The starting design was an 84-residue helical minibinder directed at the mRNA interferase MazF from Candidatus Hakubella thermalkaliphila. The structures and every verdict on binding came from computation, with no experiment behind them.

Target sequence: MREPRRGDVYRINFDPSIGHEQEGLRYGIVIQSNFYSALSTTLVIPTPQGARPVHFHVPVWVKGEKTYALVEQLTTVDKTRRLRPERYISTLSAEDMESVSQAVKQLLGLDPNLL

Starting binder sequence: METPEEKVDKIWEEFLEALSKAENKKEKRKVALKAMKSLEKLTKKLKKEKKLDKGVMKKILKFALYIQEPAEEDDDDDDDDKKD

Predicted structure:
Amino acid sequence: MREPRRGDVYRINFDPSIGHEQEGLRYGIVIQSNFYSALSTTLVIPTPQGARPVHFHVPVWVKGEKTYALVEQLTTVDKTRRLRPERYISTLSAEDMESVSQAVKQLLGLDPNLL
Amino acid sequence: METPEEKVDKIWEEFLEALSKAENKKEKRKVALKAMKSLEKLTKKLKKEKKLDKGVMKKILKFALYIQEPAEEDDDDDDDDKKD
Repeated sequence: MREPRRGDVYRINFDPSIGHEQEGLRYGIVIQSNFYSALSTTLVIPTPQGARPVHFHVPVWVKGEKTYALVEQLTTVDKTRRLRPERYISTLSAEDMESVSQAVKQLLGLDPNLL
Repeated sequence: METPEEKVDKIWEEFLEALSKAENKKEKRKVALKAMKSLEKLTKKLKKEKKLDKGVMKKILKFALYIQEPAEEDDDDDDDDKKD
């Protein structure tokens, strides 16, 4: 059984009760440090669904397709319910994860309310 | 008396207080882990109670990112101390 790790990409059905912009079945990138693996939830960054607008988003490659990490749409998901092994897609390259991490740091430094 | 936002603020305030007392990386990581566990429990509770609105979620996520900022500087490869 695969445990979610930082950089893993899953197909996630995001919780419709939290916000329309996060609703639906999309890829989600796990960004939480592996140090917190004991938690039952984790932090994920969704990708766009279809032709959604993308402004300040980090380009990443998932299964050979270019998509974007929507860093400002970061959310939490339950690992056992949302990140089941059969939902695993791929793992981001180290370069793509570094780009995502830098964007997260920039959001924290530029606008503490961006999330 | 506690609103969801006040519950999030309390976790954040406890984190900042404990972080100010932490003297090394191991202590900072333990403080961060405790705060992340508290946010996790609160998020689950608020979801069940249908009290997790967009504003509360933004606050939770903002704090979770700030809490991980110190841990990100200490981010483990595979051979570091995992129990901090």

On binder helix 2, R29, L33, M36 and K37 covered a target loop bearing F35, Y36 and L39, while E40 and K44 supplied hydrogen bonds near the target's S40. On helix 3, L61 and L65 lay against a surface formed by the target's L74, T75, V104 and L108. Each mutant was built on the best design so far, called the template.

The first mutant, L33->P with K58->R, was predicted to be severely detrimental to binding. Binder L33 had rested on the target's F35 and Y36, and K58 on its L115, but the mutant had no reliable docked position. Proline may have disrupted helix 2, although the edits were not separated.

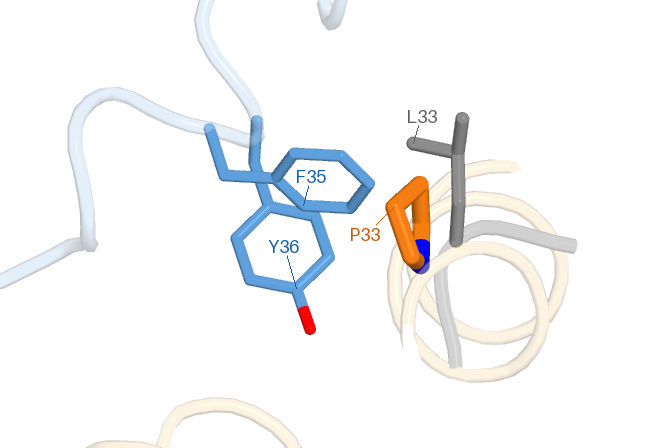
L33->P, overlaid on the earlier pose beside target F35 and Y36, with the old side chain gray, the new one orange and target residues blue. These views use one predicted model apiece and draw its polar contacts as dashes; the text follows the consensus of the predictions, so the two can differ.

Relative to the template, L33->F alone made a far poorer predicted binder, with no dependable placement. Phenylalanine would seem a reasonable partner for the target's aromatic F35 and Y36, and the contacts did not explain the result.

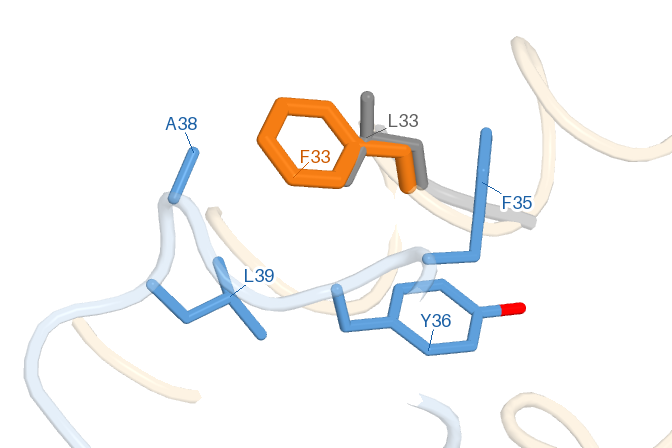
L33->F, overlaid on the earlier pose, with target F35, Y36, A38 and L39.

With R29->N, D53->S and A64->M together, modelled binding rose. Binder N29 kept the contact with target F35, and loop position 53 had no lasting target contact in either form. On helix 3, A64 had only grazed the target's L43, whereas the longer methionine packed against it. That hydrophobic contact was a plausible source of the gain, though it was not isolated. All three edits entered the template.

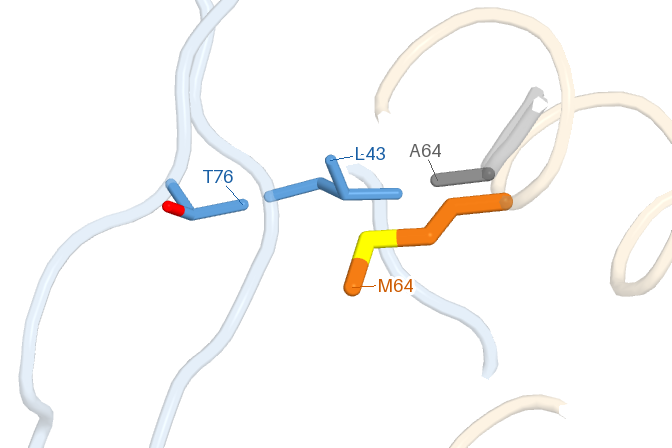
A64->M with target L43 and T76.

Computationally, the mutant carrying E40->P and E72->D bound less favorably than the template. Binder E40 had hydrogen-bonded to both backbone and side chains of the target's S40 and T41. Proline, which cannot make those bonds, merely rested on T41, and the bond from binder K44 to target S40 also vanished. In the loop after helix 3, D72 lost a faint contact with target R6. The missing hydrogen bonds probably outweighed a new contact between binder Q68 and target L43.

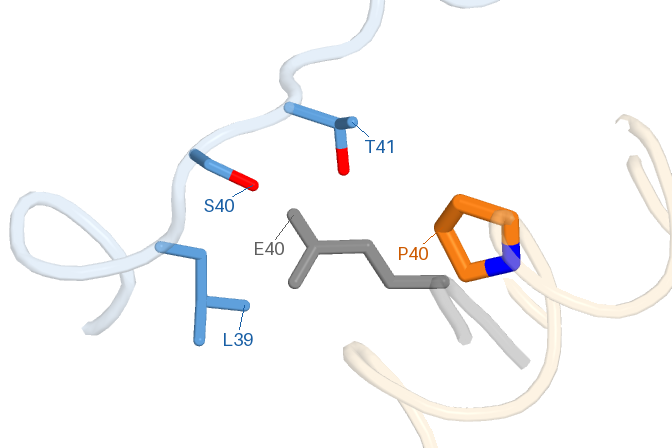
E40->P with target L39, S40 and T41.

Grafting Q68->Y and A71->V onto the template loosened its predicted grip. Binder Q68 had hydrogen-bonded to the backbone of target I31 and S33 and packed on Q32 and Y36. Tyrosine instead lay against target I31 and V104, with a backbone-to-backbone bond to S33, while V71 lost alanine's contact with target Y36. Binder I67 and P70 picked up contacts, but these apparently did not make up for the losses.

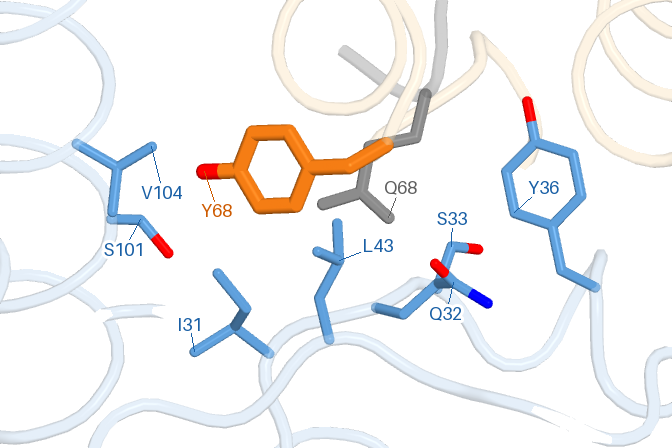
Q68->Y with target I31, Q32, S33, Y36, L43, S101 and V104.

In the presence of L33->F, E40->V and K62->T, computed binding appeared greatly diminished, and no trustworthy complex emerged. Valine could not reproduce the binder's hydrogen bonds to target S40 and T41, whereas K62 had only brushed target L108 and L114. Since L33->F had already lost the pose on its own, the cause remained ambiguous.

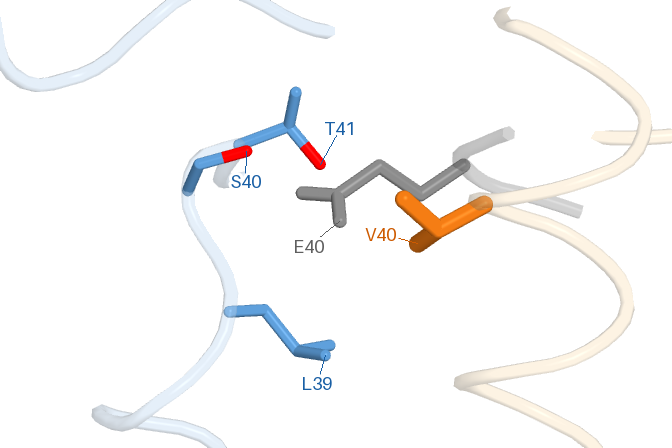
E40->V with target L39, S40 and T41.

The pair M36->F and L61->N was predicted to be highly detrimental, leaving the binding mode uncertain. Binder M36 had fitted against target Y36 and L39, and L61 against L74 and T75. A rigid ring replaced a flexible chain at one site and a polar amide replaced a hydrocarbon at the other, so either could have spoiled the packing.

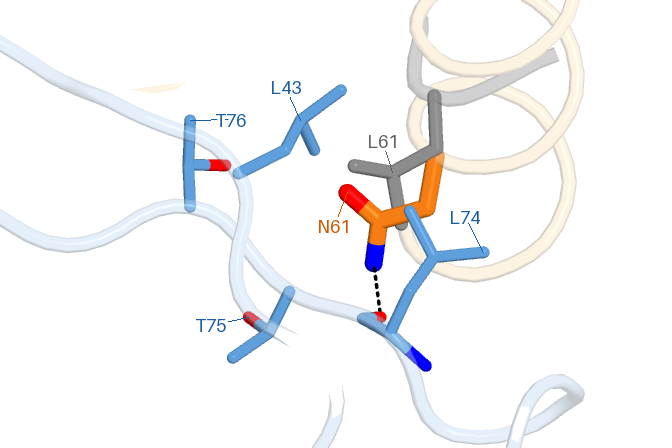
L61->N with target L43, L74, T75 and T76.

Combining M36->F, E40->M and K44->S made a much poorer binder in the model, without a credible pose. Methionine lacked the carboxylate that had engaged target S40 and T41, and serine was probably too short to reach S40 as lysine had. The ring at binder position 36 may have added to the damage.

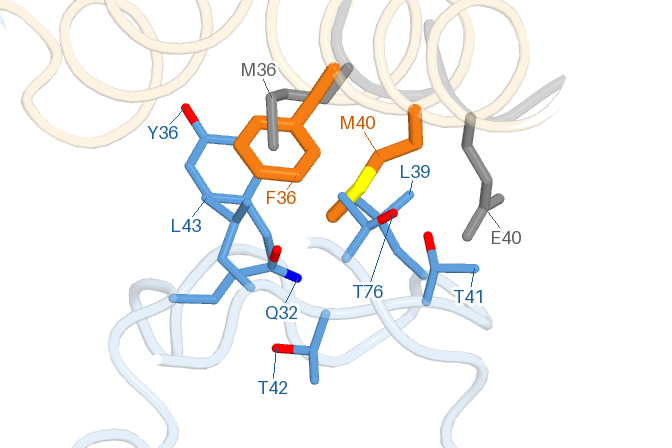
E40->M and M36->F with target Q32, Y36, L39, T41, T42, L43 and T76.

The next mutant carried E40->K, L61->I and I67->T, and predicted binding dropped steeply, with the docking unresolved. Lysine put a hydrogen-bond donor where the target's backbone and hydroxyls had been offered an acceptor. Isoleucine changed the shape presented to target L74 and T75, while binder I67 had scarcely reached target Y36. No single edit could be blamed.

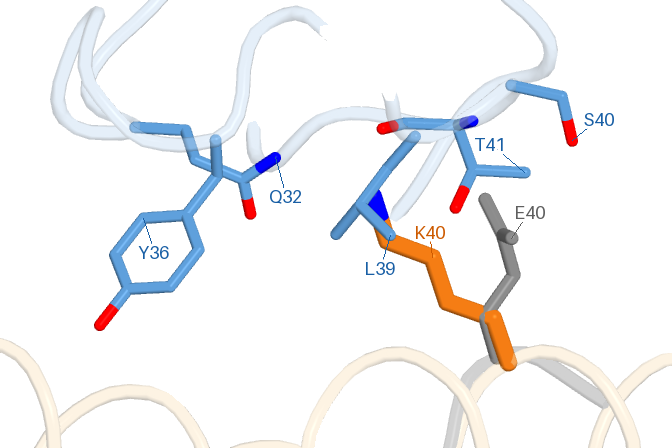
E40->K, overlaid on the earlier pose, with target Q32, Y36, L39, S40 and T41.

Computationally, the binder carrying only L61->E compared very unfavorably with the template and could not be placed with confidence. Leucine had covered the target's L74 and T75, where a charged group would likely be costly to strip of water. Together with the asparagine and isoleucine mutants, this suggested a need for both hydrophobicity and, less certainly, leucine's shape.

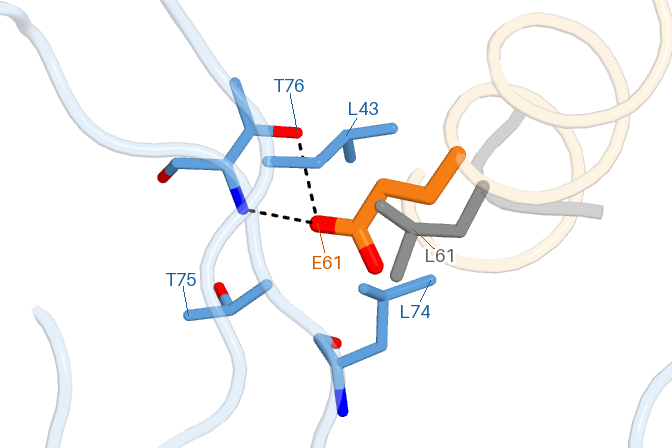
L61->E with target L43, L74, T75 and T76.

Adding E40->P, L65->F and E69->A greatly loosened the modelled grip, and no convincing arrangement remained. Binder L65 had nestled among target L74, V104 and L108, and E69 had lain against K105. An earlier mutant with E40->P had still docked, so crowding by phenylalanine or loss of the acid beside target K105 may have contributed.

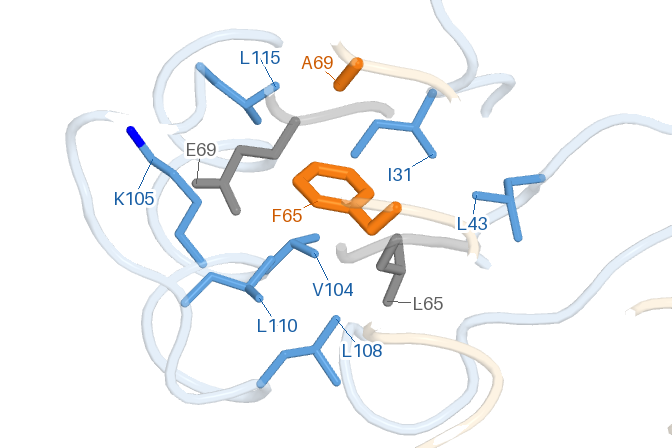
L65->F and E69->A with target I31, L43, V104, K105, L108, L110 and L115.

With L33->R and K62->Y present, predicted binding appeared essentially unaffected. Binder R33 still packed on target F35 and Y36, presumably through its long aliphatic stem, and added a hydrogen bond to the F35 backbone. Y62 settled onto target L108, which lysine had only skimmed. The added contacts brought no clear advantage, and the template was kept.

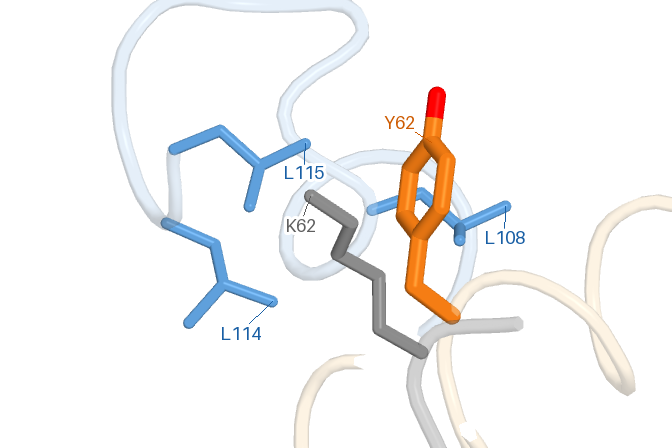
K62->Y with target L108, L114 and L115.

For binding to the target, M36->K alone was computed to be strongly detrimental, and the pose became unreliable. Lysine resembles methionine in length and flexibility, but it would bring a charge against the target's Y36 and L39. This patch seemed to require a nonpolar partner.

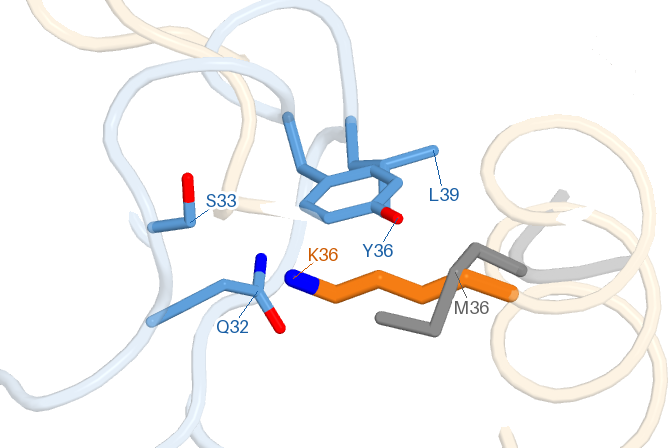
M36->K, overlaid on the earlier pose, with target Q32, S33, Y36 and L39.

Relative to the template, M36->L, K62->R and E69->D made a poorer predicted binder. Binder L36 preserved the packing on target Y36 and L39, and R62 gained contact with L108, but the shorter D69 hardly reached target K105. Withdrawing the acid from that lysine was one possible cause, and a subtly worse fit of leucine was another.

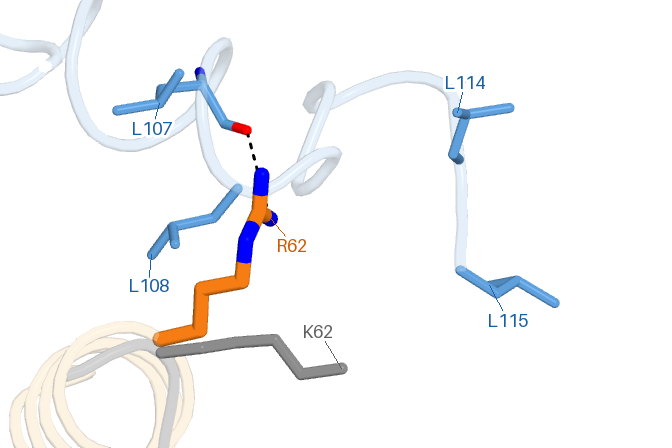
K62->R with target L107, L108, L114 and L115.

When L33->F was paired with M57->Y, binding rose in the model. Binder F33 retained target F35 and Y36 and extended to A38 and L39. On helix 3, M57 had made only glancing contact with target T75 and T76, whereas tyrosine hydrogen-bonded to both, including the T76 backbone. Binder Q68 gained contact with target L43, and A32 left target Y36.

Both edits were carried forward. L33->F had lost the pose in two earlier mutants, so its effect seemed to depend on context. The new tyrosine may have steadied the complex enough for the ring to settle, but M57->Y was never tested alone.

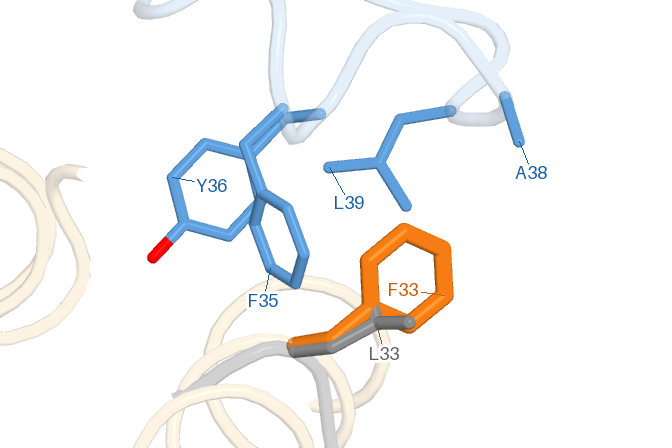
L33->F with target F35, Y36, A38 and L39.

Computationally, the mutant carrying A71->H bound more favorably than the template and replaced it. Alanine in this binder loop had touched only target Y36. Histidine packed on both F35 and Y36 and hydrogen-bonded to Y36, while its backbone bonded to target S33. Neighboring binder E72 formed a salt bridge with target R6, although Q68 lost its hydrogen bond to target Q32 and its contact with L43. A ring that is also polar seemed to suit this aromatic, hydroxyl-bearing site.

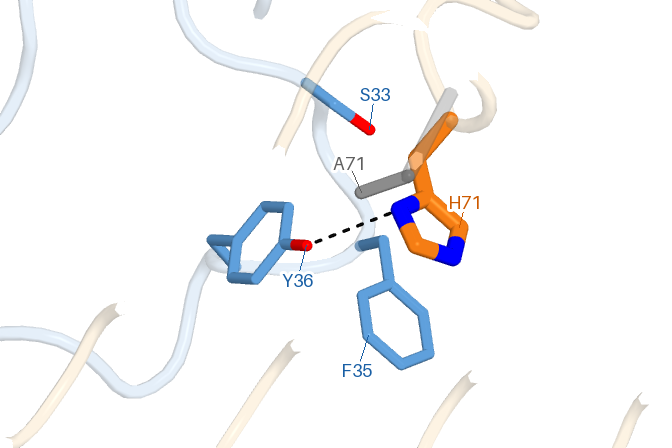
A71->H, with the old binder overlaid on the new pose, beside target S33, F35 and Y36.

Grafting K58->M onto the template loosened its predicted grip, and the edit was dropped. Neither side chain at this helix 3 position held a persistent target contact, so the contacts offered no explanation.

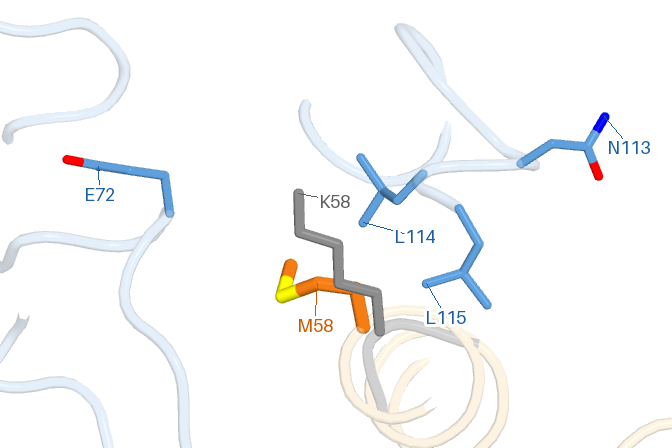
K58->M with target E72, N113, L114 and L115.

The best design overall was the A71->H mutant, which also carried R29->N, L33->F, D53->S, M57->Y and A64->M. It was predicted to bind far better than the starting design, with a confidently modelled interface.

Final binder sequence: METPEEKVDKIWEEFLEALSKAENKKEKNKVAFKAMKSLEKLTKKLKKEKKLSKGVYKKILKFMLYIQEPHEEDDDDDDDDKKD

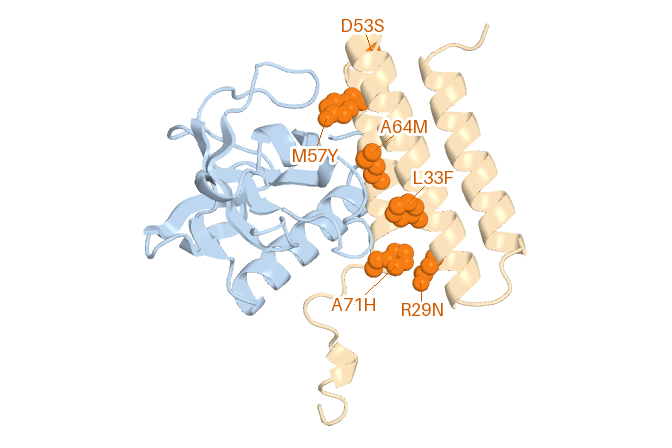
The final complex, with the target pale blue, the binder pale orange and side chains that differ from the start as orange spheres.

The predictions favored a binder that covered two largely nonpolar patches of the target. Against the target's F35, Y36 and L39, they favored methionine at binder position 36, histidine at 71 and, in the final context only, phenylalanine at 33. Against the target's L43, L74, V104 and L108, they favored leucines at binder positions 61 and 65 and methionine at 64.

Around these patches, the preferred polar partners were binder E40 and K44 at target S40 and T41, Y57 at target T75 and T76, and Q68 at the target's S33 backbone. Binder E69 and E72 paired with target K105 and R6. Much of this evidence came from combined edits, and the clearest warnings were against charge at binder positions 36 and 61. The predictions also argued against replacing E40 or K58 and, more tentatively, against proline in helix 2, a shorter side chain at 69, or aromatic rings at 36, 65 and 68.